# Antibody edits at the surface of a GIY-YIG protein

The target is a bacterial GIY-YIG domain-containing protein: MFHYVYVLESLKNSSLYVGLTKNLKTRLQEHNRGLNFSTKSHKPWRIVYCEAFLNGDDAVRRERYLKTNQGARLLKRMLKEYFYSKRLKN

The starting antibody Fv, with VH and VL each numbered sequentially: VH: QVQLVQSGAEVKKPGASVKVSCKAFGYTFTGYYIHWVRQAPGQGLEWVGWIDPNSGDTNYAQKFQGRVTMTRDTSISTAYMELSRLRSDDTAVYYCARILLVYFVDEDGQYWGQGTMVTVSS VL: DIQMTQSPSSVSASVGDRVTIACRASQSIANFLNWYQQRPGKAPQLLIYAASNLESGVPSRFSGSGSGTDFTLTINSLQPEDFATYYCQQDDDDNVTFGGGTKLEIK

The two are predicted to dock like this:
Amino acid sequence: MFHYVYVLESLKNSSLYVGLTKNLKTRLQEHNRGLNFSTKSHKPWRIVYCEAFLNGDDAVRRERYLKTNQGARLLKRMLKEYFYSKRLKN
Amino acid sequence: QVQLVQSGAEVKKPGASVKVSCKAFGYTFTGYYIHWVRQAPGQGLEWVGWIDPNSGDTNYAQKFQGRVTMTRDTSISTAYMELSRLRSDDTAVYYCARILLVYFVDEDGQYWGQGTMVTVSS
Amino acid sequence: DIQMTQSPSSVSASVGDRVTIACRASQSIANFLNWYQQRPGKAPQLLIYAASNLESGVPSRFSGSGSGTDFTLTINSLQPEDFATYYCQQDDDDNVTFGGGTKLEIK
């Protein structure tokens, strides 16, 4: 059973959220139903990236890393085409 | 609560060096870059560079390459900026800042130090 | 390095006016653009992030728009406390750059 480190983008304001779950589909539905205090104000959400880890501790360490400046730079580089081609315009 | 506290004002002669400190409170120091931004009197904001406190890696604006050195001491959660071969046009307020690179919904925003006035005069 | 060109360099306006400030990047930066307000003697304060999102506590009379290379900050009903200098800043690249600033003076 894999542990998924996932990244959501708000369709409302383009803010990001990093989370950890064993069930991506169920977790995304929880966010979009407003069941998470951190994300309820900016629903709806879309998954834009995920990674799978067999070991839960490796997943936790990765989740923390992606919130750092280095991790955020990595996300911008990995998702460059997404950010430049699929972003909603005002 | 997050706070960045800088060292006090400095008066220097041309050719000298200055080292400004920035002590971080209320967050995991190694998790976020510290940016340095300066502002000459009556002028705009000018980015000097950043340091990654975790690795010690730095990135400097081309204008300052060869004259600036950014370091940190993780044991006291403090970043440093040293500018050498000072000249009168280095007179400015120097800010440290934790600037957001990507906006995570559960992050608590940007934080700026109070600024350190560095005056370079003959 | 990505150059940020800000215009105008200064503007005078009356309370209640609508003011727009432009910022142009030398290459596309998607929506990785911030706007700052700086009052005299104070550190800059973030107003708008990711081109169009208001920072917490910022009045709704402020708005940001644009993507790619051309961005606009708008103040819809100018108040006396809006007297300040405004800066755009890109954070798309490893290097950060600021616009030259726009000084807003209230008549």

All structures and binding effects described here are computed, and none has been measured.

## The VH loops at the target's helix and strand

The first trial puts glutamate in place of VH Tyr33 and isoleucine in place of VH Leu101. Both old residues rest against target Asn69 and Arg73, with the tyrosine also meeting Gln70 and the leucine Ala72. The pair comes out ahead in the prediction and becomes the parent sequence, the basis for further edits. Glu33 forms a salt bridge with target Arg73 and a hydrogen bond with Gln70, while Ile101 reaches target Lys76. Charge pairing and closer packing may both contribute.

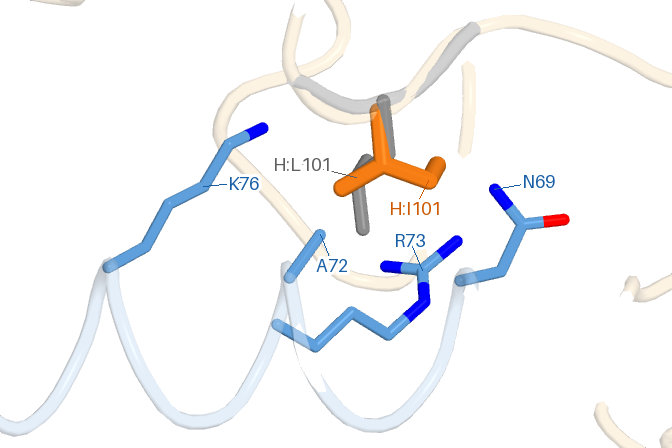
Isoleucine (orange) in place of VH Leu101 (gray), with target Asn69, Ala72, Arg73 and Lys76 in blue. Each close-up shows one of several predicted models, with close polar atoms joined by dashes; the discussion ignores those that don't recur across predictions.

Next come valine in place of VH Ile101, which lies along the target helix from Asn69 to Lys76, and tryptophan in place of VL Asp92, which hydrogen-bonds to target Tyr84. Predicted binding is about the same, so the parent sequence stays. Valine keeps the isoleucine's contacts. Trp92 settles against target Lys80 and Phe83, a gain perhaps offset by lost contacts with Tyr84.

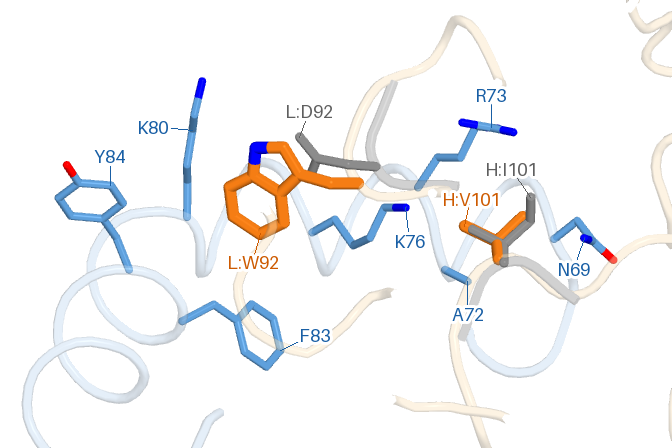
Valine in place of VH Ile101 and tryptophan in place of VL Asp92, near target Lys76, Lys80, Phe83 and Tyr84.

Serine in place of VH Tyr32 removes a ring that leans on target Asn69. The calculation favors this edit, and it is kept. Serine only grazes Asn69, while VL Ser67 gains contact with target Arg87 and VH Asp106 leaves target Tyr17. These shifts do not readily explain the gain.

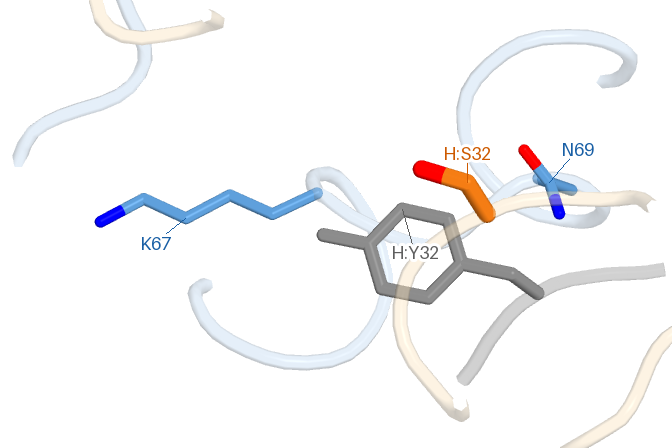
Serine in place of VH Tyr32, with target Lys67 and Asn69.

Tryptophan in place of VH Phe104 enlarges a ring lying among target Leu16, Val18, Lys67, Ala72 and Leu75. The modelled interaction gets stronger, and the edit joins the parent sequence. Trp104 lies against Leu16, Tyr17 and Val18 of the target's strand. Its broader ring probably covers this hydrophobic surface better.

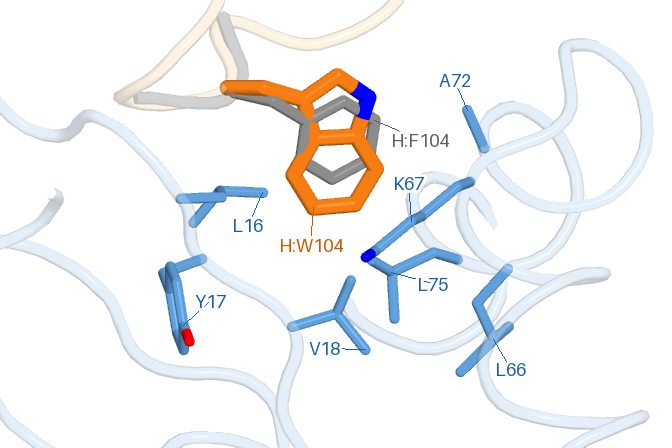
Tryptophan in place of VH Phe104, with target Leu16, Tyr17, Val18, Lys67 and Leu75.

The next trial combines serine in place of VH Glu33, the salt-bridge partner of target Arg73, with valine in place of VL Ser28, which skims target Lys80 and Tyr84. The prediction hardly moves, and neither edit is kept. Ser33 still hydrogen-bonds to Arg73, and Val28 remains peripheral. A salt bridge gained between VH Asp106 and target Lys67 may help balance the lost charge pairing.

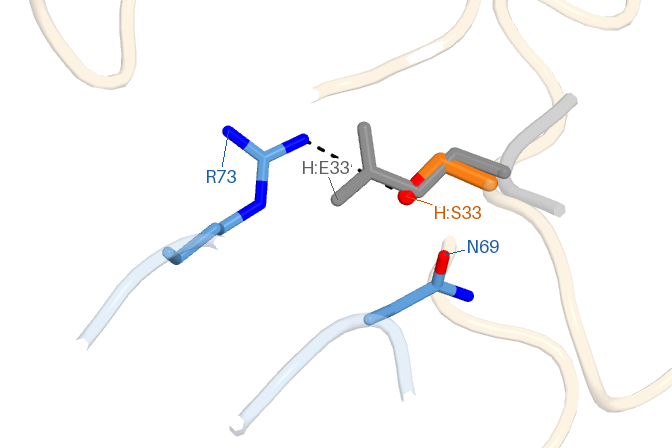
Serine in place of VH Glu33, with target Asn69 and Arg73.

Tyrosine in place of VH Ser32, which brushes target Asn69, is paired with valine in place of VH Ile101 on the target helix. The calculation finds little difference, leaving the parent sequence unchanged. Tyr32 also only brushes Asn69. Val101 loses packing against target Lys76 but keeps its backbone hydrogen bond there, suggesting that the loop stays seated.

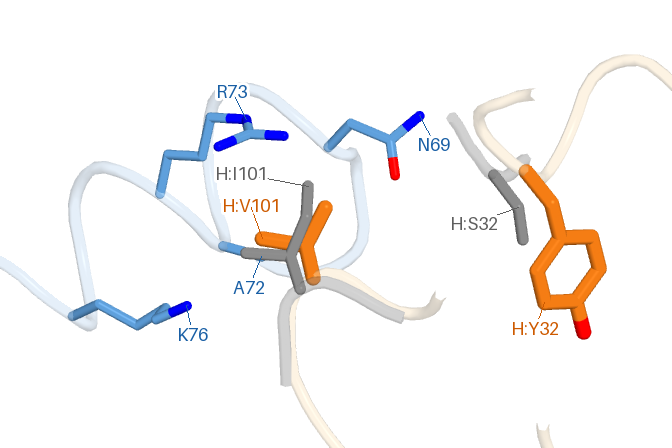
Valine in place of VH Ile101 and tyrosine in place of VH Ser32, near target Asn69, Arg73 and Lys76.

## The VL rim and neighboring VH contacts

Serine in place of VL Ala30, which touches target Tyr84, comes with leucine in place of VL Val96, which has no lasting target contact. The variant comes out level in the prediction and is set aside. Ser30 stays against Tyr84 and hydrogen-bonds to the backbone of target Lys80, while Leu96 remains out of contact. A hydrogen bond at the rim may be worth little more than the bond to water it replaces.

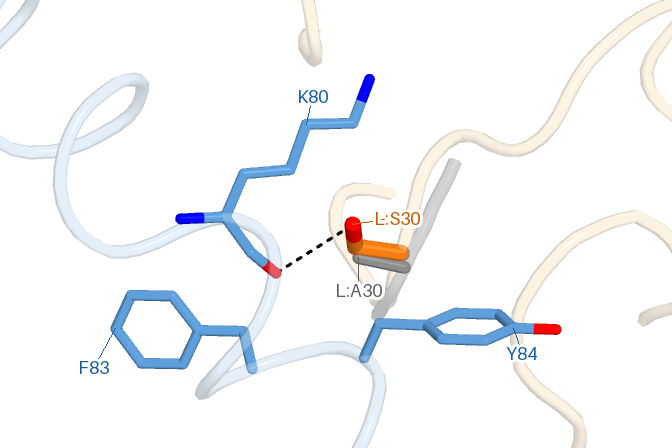
Serine in place of VL Ala30, with target Lys80, Phe83 and Tyr84.

Another trial puts phenylalanine in place of VH Ile101, on the target helix, and arginine in place of VL Asn53, which hydrogen-bonds to target Ser14. Together they are predicted to diminish binding and are dropped. Arg53 preserves the Ser14 bond, but Phe101 loses both packing and the backbone hydrogen bond with target Lys76, and VH Val102 leaves that lysine too. The ring may be too bulky here, though the arginine could share responsibility.

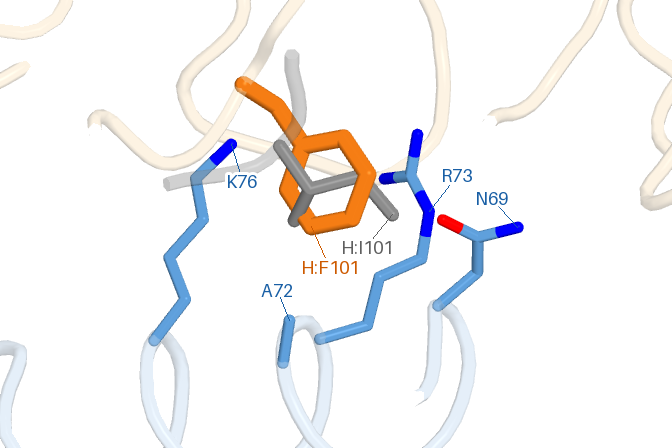
Phenylalanine in place of VH Ile101, with target Asn69, Ala72, Arg73 and Lys76.

Serine in place of VH Tyr103 accompanies asparagine in place of the framework residue VL Tyr49. Tyr103 pairs backbone to backbone with target Leu16, and Tyr49 hydrogen-bonds to the backbone of target Asn13. This variant comes out behind in the prediction and is discarded. Ser103 keeps the backbone pairing, but Asn49 loses touch with the target, and contacts around target Asn69 and Gln70 rearrange. The missing Asn13 bond or poorer support for the loop could account for the decline.

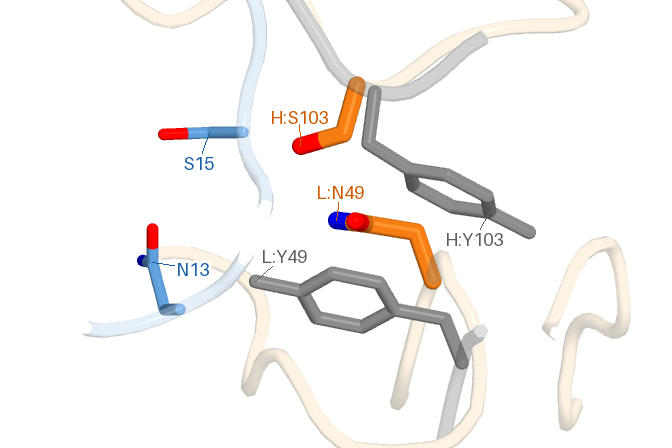
Serine in place of VH Tyr103 and asparagine in place of VL Tyr49, with target Asn13 and Ser15.

## Charges around target Arg73

Glutamine in place of VH Glu33 and leucine in place of VH Asp52 each remove a negative charge. Glu33 pairs with target Arg73, and Asp52 hydrogen-bonds to target Asn69. The modelled interaction is essentially unchanged, so the parent sequence stands. Both new side chains rest on Asn69 without those polar bonds. The backbones of VL Asp91 and Asp92 now hydrogen-bond to Arg73, which may compensate.

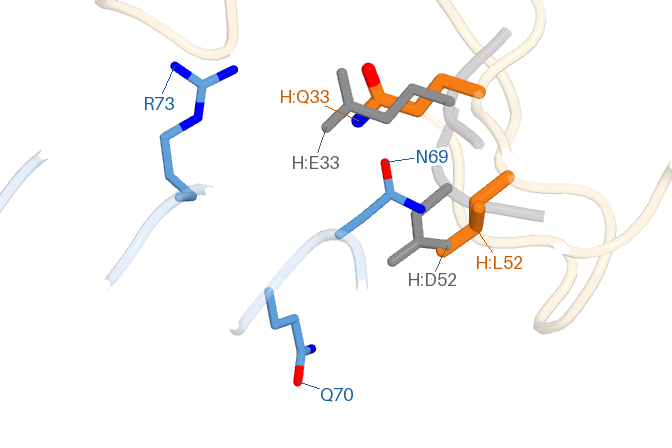
Glutamine in place of VH Glu33 and leucine in place of VH Asp52, with target Asn69, Gln70 and Arg73.

Serine in place of VH Thr30, which scarcely reaches target Asn69, is tried with lysine in place of VL Asp94, which forms a salt bridge with target Arg73. The combination is predicted to boost binding and is carried forward. Ser30 makes no stable contact, and Lys94 lies alongside Arg73 with the salt bridge gone. The contacts do not explain this result, and neither edit can be credited alone.

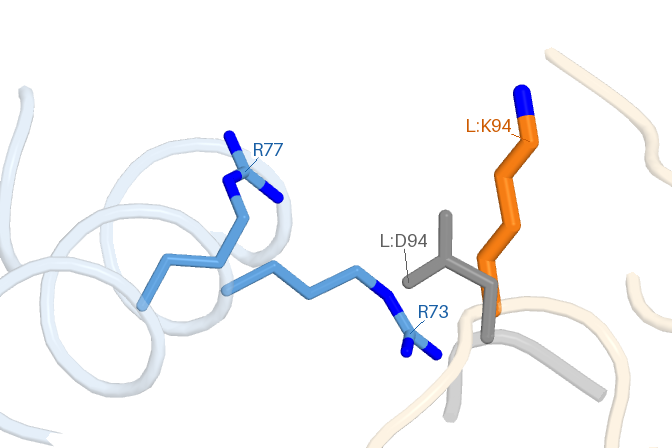
Lysine in place of VL Asp94, with target Arg73 and Arg77.

## CDR-H3 and its surroundings

Valine in place of VH Ile101, on the target helix, now comes with valine in place of VL Ile29, which lightly touches target Lys80. The calculation shows no clear preference, and the parent sequence is retained. Val101 reproduces the isoleucine's contacts, Val29 sits clear of the target, and VH Trp104 picks up target Leu66. Trimming these side chains seems to disturb little.

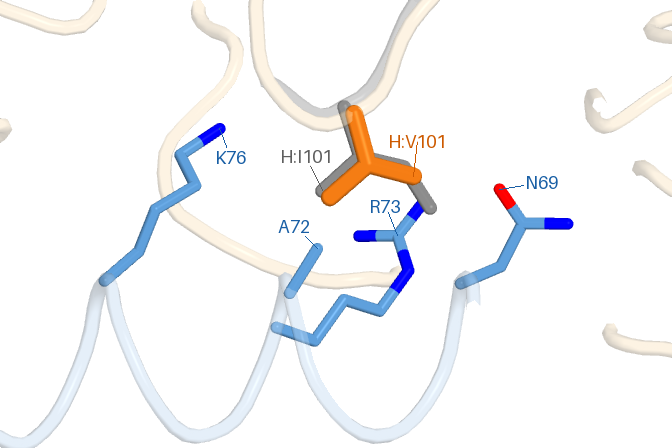
Valine in place of VH Ile101, with target Asn69, Ala72, Arg73 and Lys76.

Proline in place of VH Val105 alters a residue that pairs with the backbone of target Leu16 and nestles among Tyr17, His42 and Trp45. The modelled interaction gets weaker, so valine stays. Pro105 touches target Tyr17, Ser38 and Trp45 but loses His42 and the Leu16 hydrogen bond. Proline has no backbone amide hydrogen to donate, which probably makes it a poor partner for this strand edge.

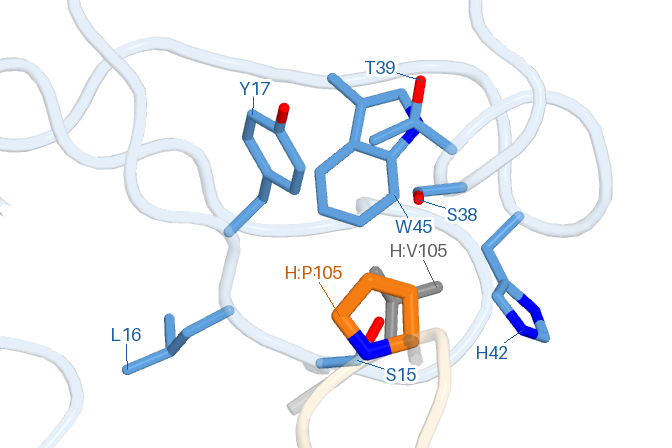
Proline in place of VH Val105, with target Leu16, Tyr17, Ser38, His42 and Trp45.

The next trial puts histidine in place of VH Ser32, phenylalanine in place of VH Ile99, leucine in place of VH Ile101 and glutamine in place of VL Glu55. Ile101 sits on the target helix, Ser32 grazes target Asn69, and the others make no persistent contact. The set is strongly disfavored by the calculation and is dropped. Leu101 keeps the helix contacts, His32 and Phe99 just reach Asn69, and Gln55 stays clear, while VH Asp52 shifts from target Asn69 to Gln70. These modest changes leave so large a decline unexplained.

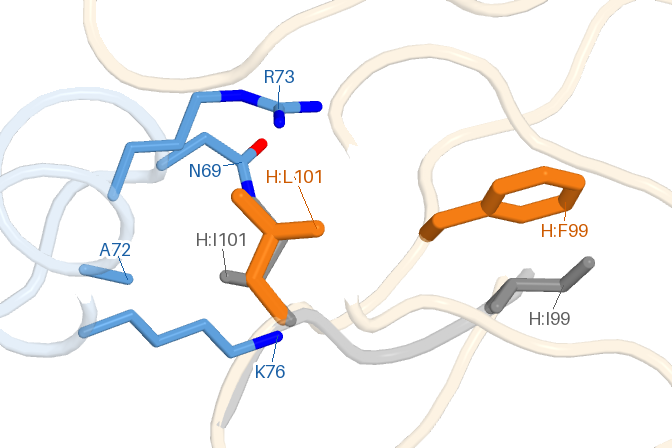
Leucine in place of VH Ile101 and phenylalanine in place of VH Ile99, near target Asn69, Ala72 and Arg73.

Aspartate in place of VH Glu33, leucine in place of VH Ile101 and phenylalanine in place of VH Val102 are combined with leucine in place of VL Asp92. Glu33 and Asp92 form salt bridges with target Arg73 and Lys80, respectively, Ile101 lines the helix, and Val102 fits between target Leu16, Ala72 and Lys76. The variant falls far behind in the prediction and is not kept. Asp33 still pairs with Arg73, Phe102 extends to target Phe83, and Leu92 meets target Lys76 and Tyr84. However, the Lys80 bridge is gone, and Leu101 loses Asn69 and its backbone bond to Lys76. Added bulk may unseat the loop, although no single cause is isolated.

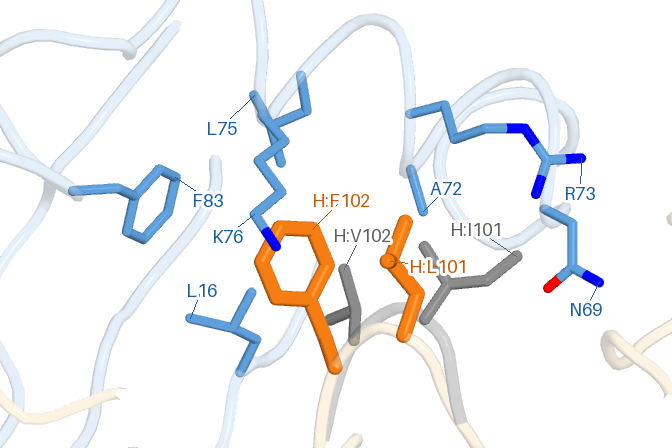
Phenylalanine in place of VH Val102 and leucine in place of VH Ile101, near target Leu16, Ala72, Lys76 and Phe83.

Tyrosine in place of VH Ser32, leucine in place of VH Ile99 and valine in place of VH Ile101 are tried with valine in place of VL Ile29. Of the old residues, only Ile101, on the helix, touches the target appreciably. The calculation favors this set, which becomes the parent sequence. Tyr32 rests on target Asn69 and Val101 adds packing against target Lys76, while Leu99 and Val29 make only glancing contact. Hydrogen bonds to target Asn69 and Gln70 pass from VH Asp52 and Asp57 to VH Gly31 and Glu33. All but Leu99 have appeared in trials with no predicted change, so the gain may come from that edit or from the combination.

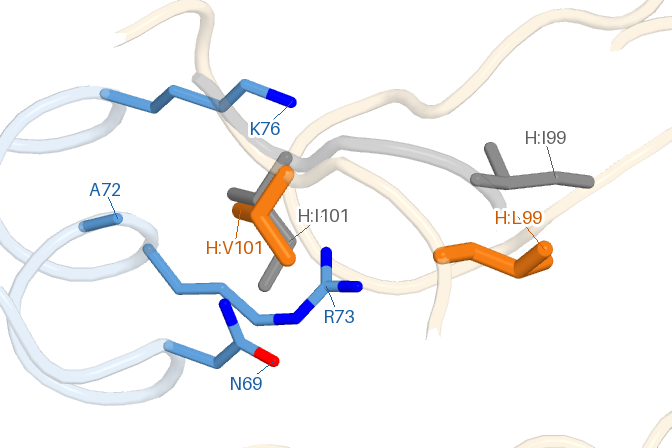
Valine in place of VH Ile101 and leucine in place of VH Ile99, near target Asn69, Arg73 and Lys76.

## CDR-L1 at target Phe83 and Tyr84

Tryptophan in place of VL Ala30 is paired with leucine in place of VL Phe32. Both old residues touch target Tyr84, and the phenylalanine also lies against Lys76 and Phe83. The edits are predicted to diminish binding, and the parent sequence stays. Trp30 spreads across target Lys76, Phe83, Tyr84 and Arg87, but Leu32 hardly reaches the target, and VL Asp92 loses its backbone bond to Lys76. The new ring apparently cannot make up for the one removed.

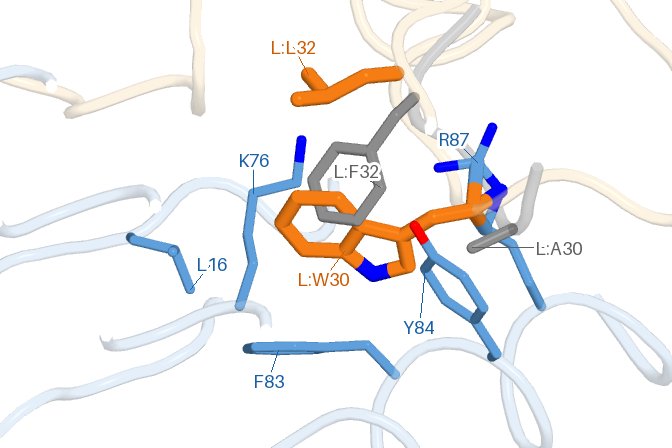
Tryptophan in place of VL Ala30 and leucine in place of VL Phe32, near target Lys76, Phe83, Tyr84 and Arg87.

## The whole interface

The best design overall comes out far ahead of the start in the prediction. It differs by VH Ser30, Glu33, Leu99, Val101 and Trp104 and by VL Val29 and Lys94, with VH Tyr32 back as it began.

Its sequence is: VH: QVQLVQSGAEVKKPGASVKVSCKAFGYTFSGYEIHWVRQAPGQGLEWVGWIDPNSGDTNYAQKFQGRVTMTRDTSISTAYMELSRLRSDDTAVYYCARLLVVYWVDEDGQYWGQGTMVTVSS VL: DIQMTQSPSSVSASVGDRVTIACRASQSVANFLNWYQQRPGKAPQLLIYAASNLESGVPSRFSGSGSGTDFTLTINSLQPEDFATYYCQQDDDKNVTFGGGTKLEIK

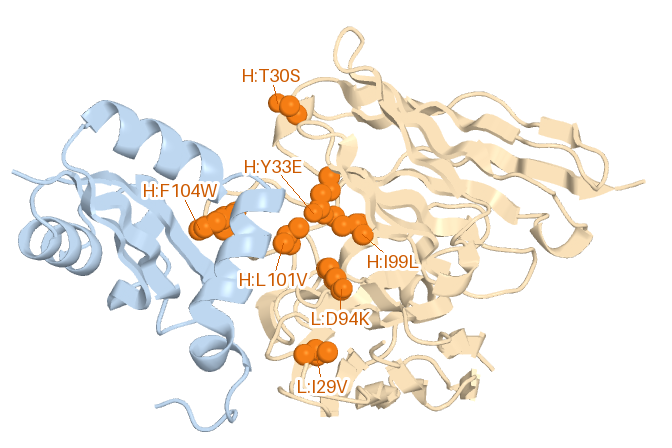
The final complex, with the target in pale blue, the antibody in pale orange and side chains that differ from the start as orange spheres.

The predictions favor a CDR-H3 that spans the target's helix and strand. Compact, branched side chains suit the helix: valine or isoleucine at VH 101, with valine at VH 102. On the strand, VH Tyr103 and Val105 pair with the backbone of target Leu16, and tryptophan is preferred to phenylalanine at VH 104.

Around this core, the favored design sets VH Glu33 beside target Asn69, Gln70 and Arg73, and VL Asp91 beside target Arg73 and Lys76. Individual salt bridges appear replaceable, since variants with serine or glutamine at VH 33 hold level and one with lysine at VL 94 comes out ahead. At the rim, the predictions favor a small residue at VL 30 and an aromatic ring at VL 32, facing target Phe83 and Tyr84.

The clearest thing to avoid is proline at VH 105. On the less direct evidence of combined edits, the predictions also disfavor phenylalanine at VH 99, 101 or 102, leucine at VH 101, and loss of the aromatic rings at VH 103, VL 32 and VL 49.